# Editing a minibinder against a Pseudooceanicola DUF695 protein

This site on a DUF695 domain-containing protein from Pseudooceanicola posed a problem of mixed chemistry. Two phenylalanines lay among acids, arginines and amides, so a binder had to cover greasy rings while giving the polar groups around them partners or access to water. All structures and binding outcomes here came from computational prediction, and none was measured in an experiment.

Target sequence: MLGFIFGRKAPFAPPEDWQDLQVPGPSGLRLTVNRALETWDKRFDFGVLLRIRLARPNGPDPGPFQTRLLALGAPEGRALLAAVLAETDGWVFYCYSVSLHEAQTLQEALTGEFPGPAVAISVERDNFWQVYRELLTS

Starting binder, 75 residues: MSRERAVRFALNLLELLPGFIARARRQGDRRSERRLERLFRRLARALAEGASPEELQDIEDEVAEVARRVFAGRR

Here is the predicted structure of the unmutated complex.
């Protein structure tokens, strides 16, 4: 038996139930959303919404971008991905962060890695997840 | 934040507050329960009186502080 104790602090792991929904509107927009967050008690710790828009054709590919986004948001549970909306001319990633400071830190990291107007990020308070609820009821 | 957005968010919070109050009550957290009841009345009054977006946001921030405690299940 090894002589060290490996601490088993539960990692930050929000519940997941990813579902694809078709949003009414032109071109049959597709929403991929984590429905488990709808009833997750800890969601109100994440009161700051980032909307991250990738523009086609000059923006980054969404798969590699999402991988990087998740890596940058993972430390200490700084941010979580709640939904991805596929639009005709791009994608919108909806992320919730624990604070304005952490959201702005993530915003700065992303714009440093993906410079230019093809990645646009807005940050706003949404303490009670109204934007997320609106996505589910569209 | 536009006034229309602030009012929409405040109306949503007004809808949620009874559930937050009930949760605090089930936990036996009387301080949070009473504070949420006061904030519920304050929010309703602010909406009826046409409060500024800034005042509505201040109330929302106070509710968020209490809600994070209540939803953590702490005592």
């Amino acid at each position: 038996m090894l002589g060290f104790i490996f601490g088993r602090k539960a990692p930050f792991a929000p519940p997941e139930d990813w579902q694809d929904l078709q949003v009414p509107g032109p071109s049959g927009l597709r929403l991929t959303v984590n429905r488990a967050l709808e009833t997750w008690d800890k969601r109100f710790d994440f009161g700051v919404l980032l909307r991250i828009r990738l523009a086609r054709p000059n923006g980054p590919d969404p798969g590699p971008f999402q991988t990087r986004l998740l890596a940058l948001g993972a430390p200490e549970g700084r941010a979580l991905l709640a939904a991805v909306l596929a639009e005709t001319d791009g994608w919108v990633f909806y992320c919730y962060s624990v604070s304005l400071h952490e959201a702005q830190t993530l915003q700065e990291a992303l714009t440093g890695e993906f410079p230019g107007p093809a990645v646009a990020i807005s940050v706003e308070r949404d303490n009670f997840w109204q934007v997320y609820r609106e996505l589910l009821t569209s | 934040m536009s006034r229309e957005r602030a009012v929409r968010f405040a109306l949503n919070l007004l809808e949620l507050l009874p559930g937050f109050i009930a949760r605090a009550r089930r936990q036996g957290d009387r301080r949070s329960e009473r504070r949420l009841e006061r904030l519920f009345r304050r929010l309703a009054r602010a909406l009826a009186e046409g409060a500024s977006p800034e005042e509505l946001q201040d109330i929302e921030d106070e509710v968020a502080e209490v809600a994070r405690r209540v939803f953590a299940g702490r005592r």

The binder faced the target with helices 1 and 3. Its L13, L16, F20, V63 and A64 surrounded target F128, while its F20, R68 and F71 met target F44. Salt bridges joined binder R5, R8, R23 and D61 to target E124, E134, D41 and R125, respectively. Each mutant was made from, and compared with, the best design so far, called the reference. All edits were in the binder.

## F9W+A64G+R68Y

F9W+A64G+R68Y was predicted to bind much more weakly than the starting design, which remained the reference. In helix 1, W9 kept contact with target Q130 but lost D126. In helix 3, G64 only grazed target N127 and F128, and Y68 left target F44 and D45 to brush R125. The binder shifted, and its L16 came off target F128. Poorer cover of that ring may have mattered, but no edit could be blamed individually.

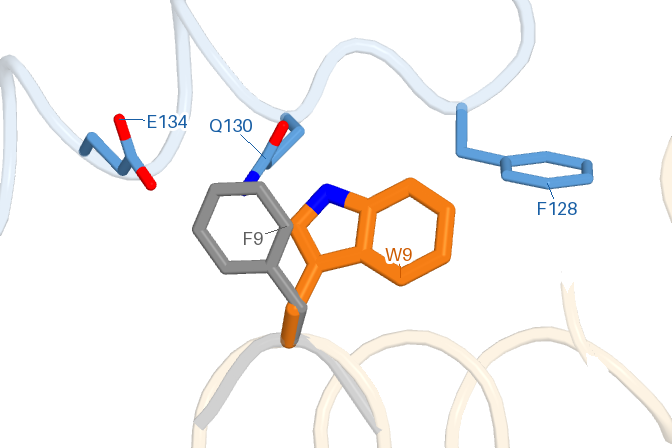
F9W near target F128, Q130 and E134, with the old binder laid onto the new pose, the old side chain gray, the new one orange and target residues blue. The close-ups each come from a single predicted structure, whose polar contacts are dashed; some don't hold up in repeat predictions, and the text doesn't count them.

## F9L+E60D+F71V

F9L+E60D+F71V was predicted to bind more tightly and became the reference. E60, in helix 3, had scarcely reached target N127 and F128, whereas the shorter D60 hydrogen-bonded to the former and rested against the latter. L9 retained target Q130 and V71 retained target D41, giving up D126 and F44, respectively. Binder R5 gained polar bonds to target D126 and Q130, and binder N12 traded its hydrogen bond to Q130 for one to the F128 backbone. Smaller side chains perhaps let the helices seat better, though the credit belonged to the set.

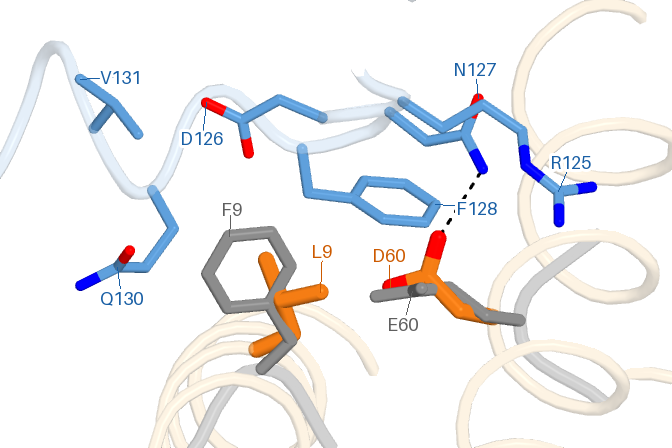
F9L and E60D with target R125, D126, N127, F128, Q130 and V131.

## R8E+L9A+D60N

Predicted binding was much weaker for R8E+L9A+D60N, and it was dropped. R8E replaced a salt bridge to target E134 with two nearby negative charges, and A9 hardly reached target Q130. N60 kept the aspartate's contacts, but the newly gained bonds from binder R5 and N12 disappeared. Repulsion and lost packing were both plausible causes.

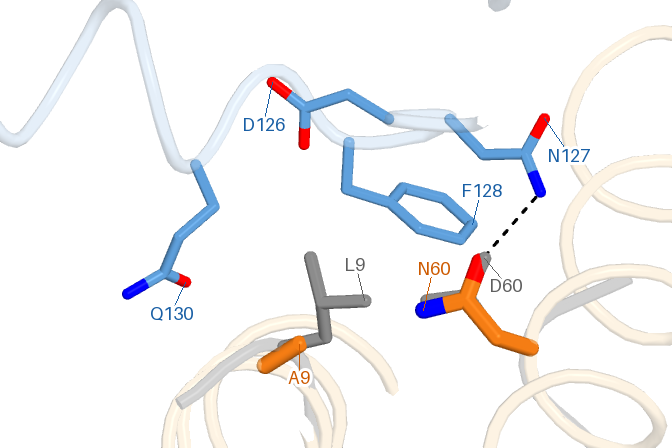
D60N and L9A beside target D126, N127, F128 and Q130.

## N12F

N12F was predicted to bind far more weakly than the reference. In helix 1, the asparagine had hydrogen-bonded to target R133 and the F128 backbone. Phenylalanine lay against target F128, Q130 and R133 but could make neither bond. Binder R5 and L9 also lost Q130, and R5 lost target D126, suggesting that in this background the ring disturbed its neighbors.

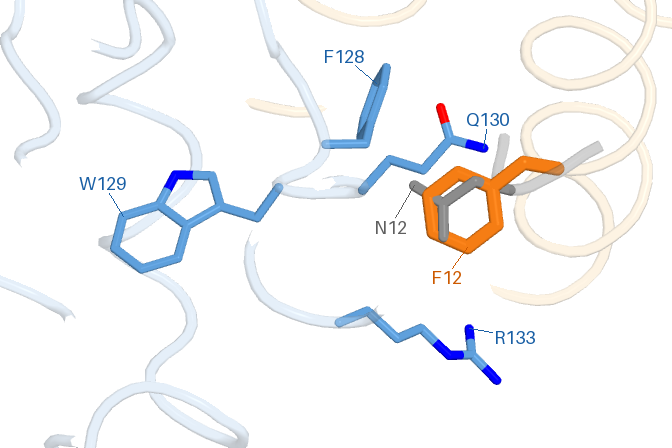
N12F among target F128, W129, Q130 and R133.

## V71K

With V71K, the binder was predicted to bind much more weakly. Valine, near the end of helix 3, had rested against target D41. Lysine hydrogen-bonded to that residue's backbone without forming a salt bridge. Meanwhile binder R23 lost its own bridge to D41, and binder A67 and R68 came away from target F128 and F44, respectively. The added charge seemingly displaced more than it contributed.

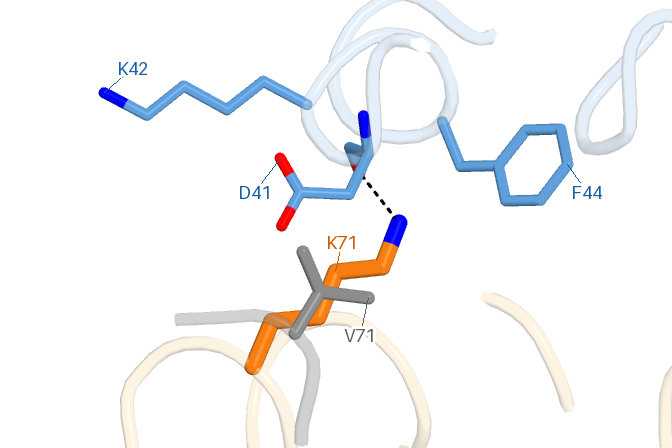
V71K next to target D41, K42 and F44.

## L16F

L16F also gave much weaker predicted binding. Leucine had reached from helix 1 to target F128, and with phenylalanine there the binder could not be placed reliably. The larger, rigid ring may not have fitted, but there were no dependable new contacts to confirm this.

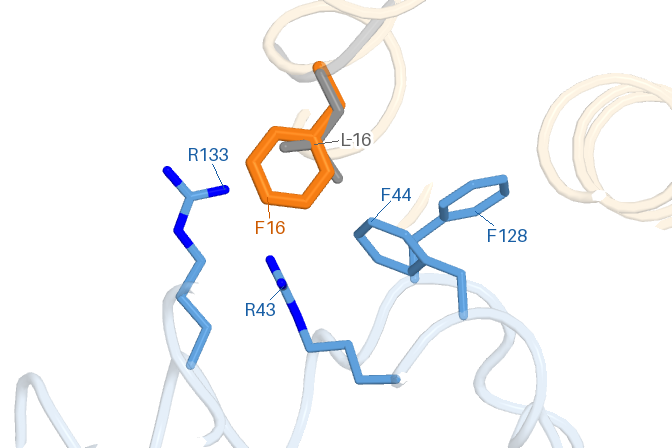
L16F laid onto the earlier design's pose, with target R43, F44, F128 and R133.

## D61R

The D61R mutant was predicted to bind far more weakly. From helix 3, the aspartate had formed a salt bridge with target R125 and a hydrogen bond with N127. The mutant's placement was uncertain, but the likely explanation was a positive charge facing another where there had been an attractive pair.

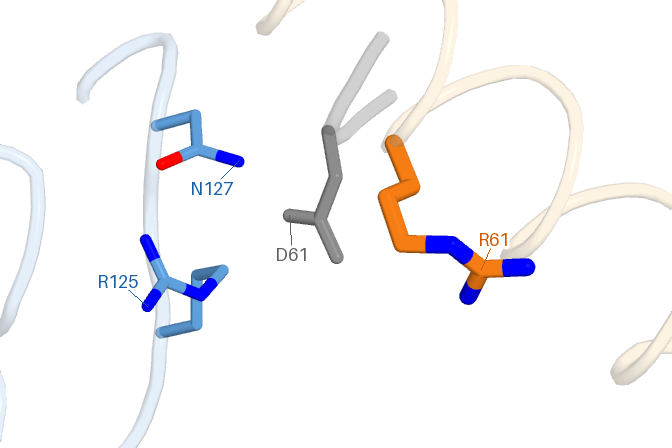
D61R with target R125 and N127.

## L9F+L16K+V63I

For L9F+L16K+V63I, the prediction was again much weaker binding. L9 had touched target Q130, while L16 and V63 had met target F128 from different helices. No trustworthy complex emerged. Putting a charged lysine in that greasy cluster was a reasonable suspect, although the other two edits could also have contributed.

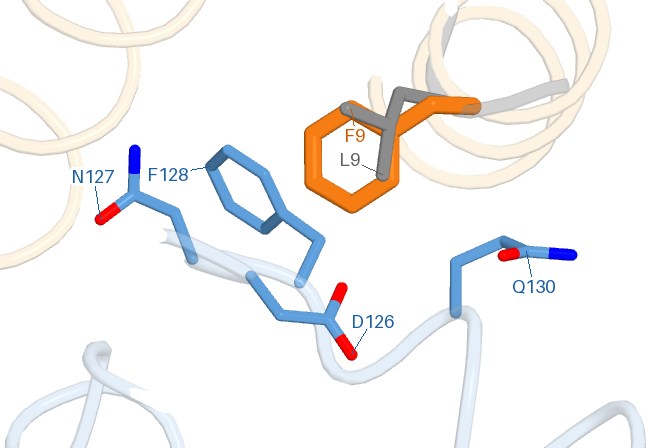
L9F near target D126, N127, F128 and Q130, with the mutant laid onto the earlier design's pose.

## R8Y+E15Q+A64L

R8Y+E15Q+A64L was predicted to bind much more weakly. The helix 1 edits removed salt bridges to target E134 and R133. In a shifted pose, Y8 instead met target R35 and T137, and Q15 touched target T39. L64 kept target F128 but lost N127, and binder N12 lost its bond to the F128 backbone. Either the missing charges or the bulk at position 64 could have moved the binder.

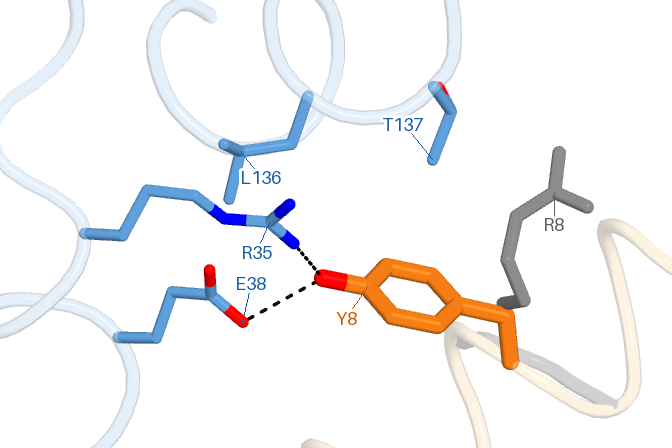
R8Y with target R35, E38, L136 and T137, the old binder laid onto the new pose.

## L13M

L13M weakened predicted binding sharply, so the reference still carried only F9L+E60D+F71V. Methionine reached from helix 1 to target F128 just as leucine had, and the contacts did not explain the difference. Leucine's branched, less flexible shape may simply have fitted better.

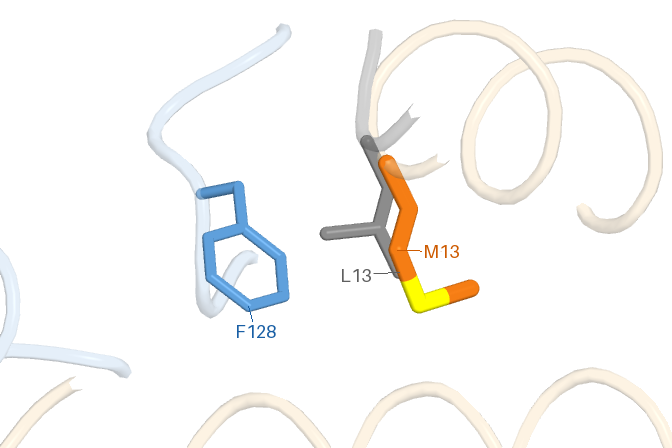
L13M against target F128.

## A67V

A67V was predicted to bind more tightly and was carried into the reference. Alanine in helix 3 had touched only target F128, whereas valine touched both F128 and F44. Binder R8 also gained contact with target Q130. The two added methyl groups probably filled space between the rings, burying more nonpolar surface without introducing a polar group.

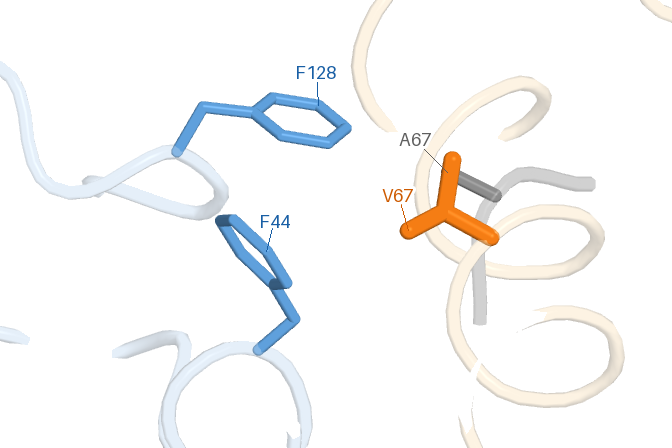
A67V with target F44 and F128.

## N12F again

Made in the reference containing V67, N12F was predicted to bind about as tightly and was not adopted. The ring again traded asparagine's hydrogen bonds for packing against target F128, Q130 and R133, but this time binder R5 and L9 kept their contacts. Perhaps V67 steadied the interface enough to accommodate it. The same edit had fared very differently in two backgrounds just one residue apart.

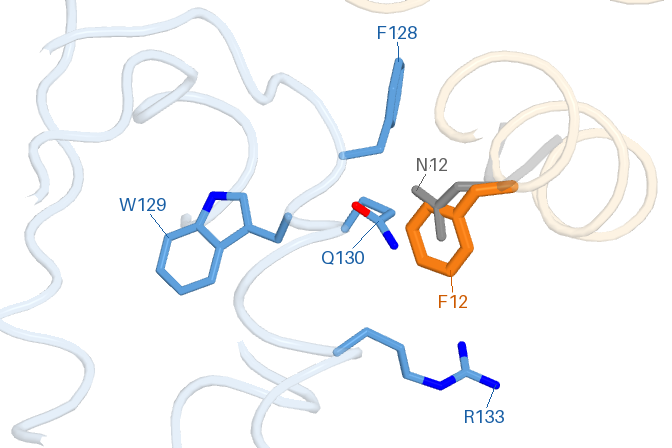
N12F in the V67 background, with target F128, W129, Q130 and R133.

## V71I

V71I left predicted binding essentially unchanged, and valine stayed. In this reference, V71 touched target D41 and F44. Isoleucine touched only D41, and binder V67 also lost F44. The similar branched side chain seemed tolerable, although the contacts did not show why those losses cost so little.

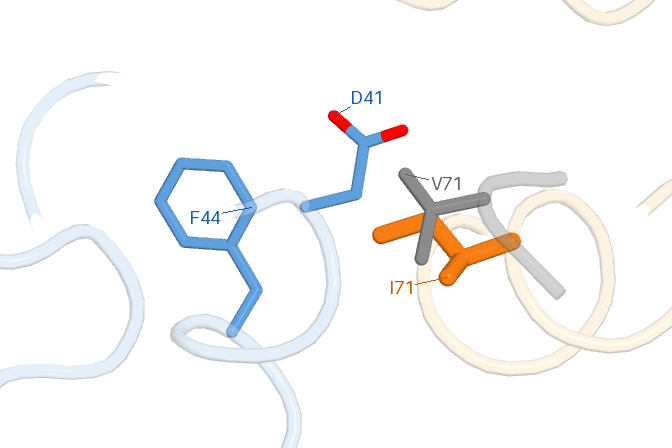
V71I beside target D41 and F44.

## F20L

The F20L mutant was predicted to bind more weakly. From helix 1, phenylalanine had spanned target F44 and F128, while leucine made no persistent contact with the target. Binder R8 also lost target Q130. This position apparently needed the reach and broad face of the ring.

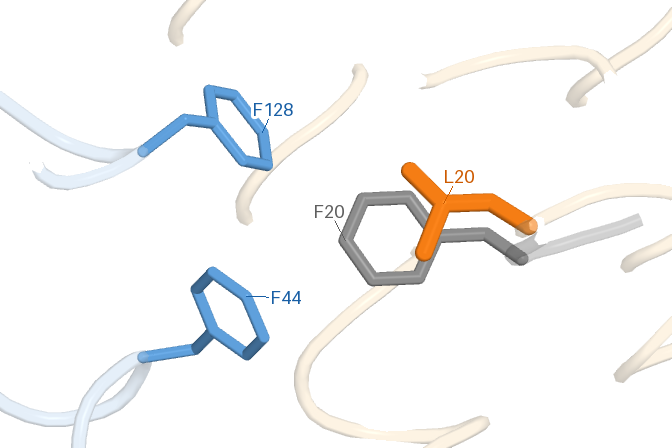
F20L with target F44 and F128.

## L13F

L13F was predicted to bind far more weakly. Leucine's contact with target F128 gave way to a complex too uncertain to interpret. Together with L13M, this suggested that position 13 needed a particular shape, and that being hydrophobic was not enough.

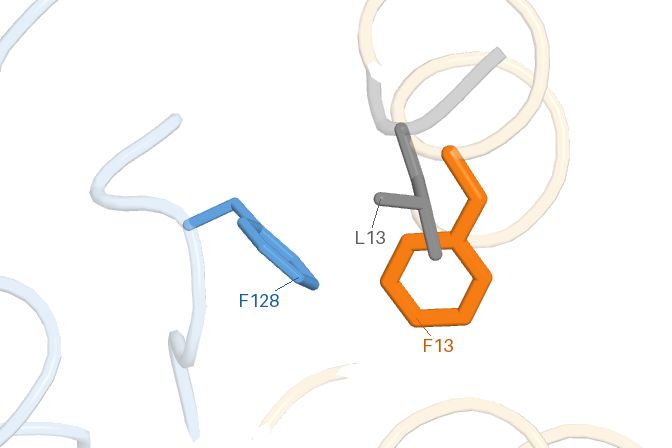
L13F next to target F128.

## N12R+E15D+D60F

Much weaker binding was predicted for N12R+E15D+D60F. Binder N12 and E15 had both engaged target R133, and binder D60 had hydrogen-bonded to target N127. The mutant had no reliable placement. Plausibly R12 repelled R133 or the shorter D15 fell short of it, and F60 had no side-chain group to bond with N127, but these effects could not be separated.

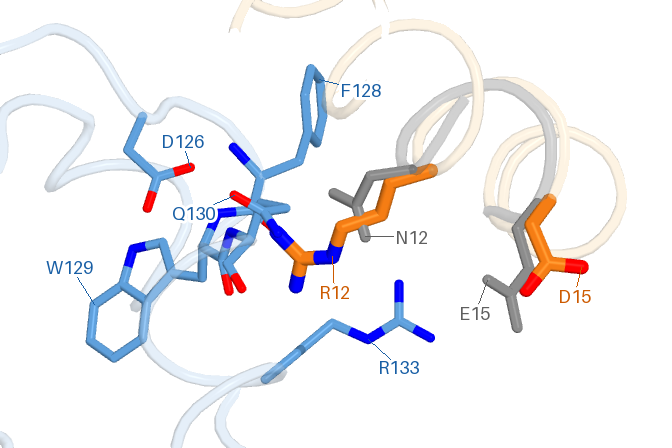
N12R and E15D laid onto the earlier design's pose, with target D126, F128, W129, Q130 and R133.

## N12W

N12W was predicted to bind about as tightly as the reference, which kept its asparagine. Tryptophan, whose ring NH can donate a hydrogen bond, retained the bond to the target F128 backbone and lay against F128, Q130 and R133. The hydrogen bond to R133 was lost, as was binder R8's contact with Q130. As with phenylalanine in this background, extra packing appeared to balance the losses.

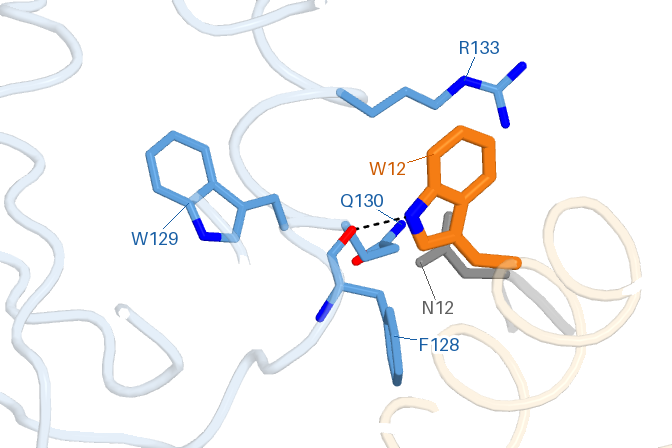
N12W among target F128, W129, Q130 and R133.

## A64E

A64E made the binder's predicted binding much weaker. The alanine in helix 3 had sat against target N127 and F128, and the glutamate mutant could not be positioned with confidence. A longer, charged side chain probably lacked both room and water there, and target R125 nearby evidently did not compensate.

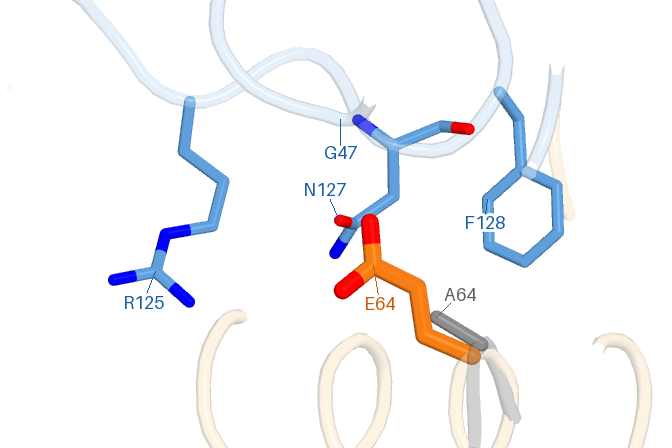
A64E laid onto the earlier design's pose, with target G47, R125, N127 and F128.

## The resulting design

The best design carried F9L+E60D+A67V+F71V. It was predicted to bind much more tightly than the starting binder, with a confidently modelled interface.

Final sequence: MSRERAVRLALNLLELLPGFIARARRQGDRRSERRLERLFRRLARALAEGASPEELQDIDDEVAEVVRRVVAGRR

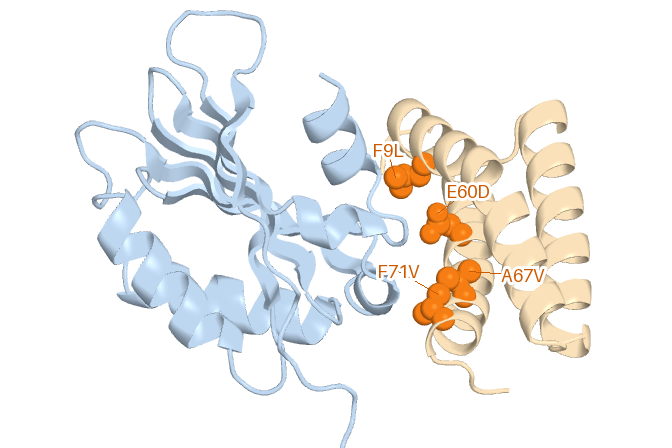
The whole final complex, with the target pale blue, the binder pale orange and side chains that differ from the start as orange spheres.

## What this target wanted from a binder

The predictions favored a closely fitted nonpolar cover for target F128, supplied by binder L13, L16, V63 and A64, with F20 and V67 spanning to target F44. Size preferences differed by position: leucine at 13 and 16, a ring at 20, and valine over alanine at 67. Alanine at 64 was never bettered, and position 71 accepted valine or isoleucine.

Around that core, the favored design matched the target's charges. Binder R5 paired with target E124 and D126, E15 with R133, R23 with D41, and D61 with R125. Of these, only position 61 was tested alone. Binder D60 bonded to target N127 and L9 lay against target Q130, though both arrived in a group of edits. Position 12 accepted asparagine or, with V67 present, phenylalanine or tryptophan for no predicted gain.

The predictions argued against phenylalanine at binder positions 13 and 16, methionine at 13, shrinking F20, glutamate at 64, lysine at 71, and a positive charge at 61 facing target R125.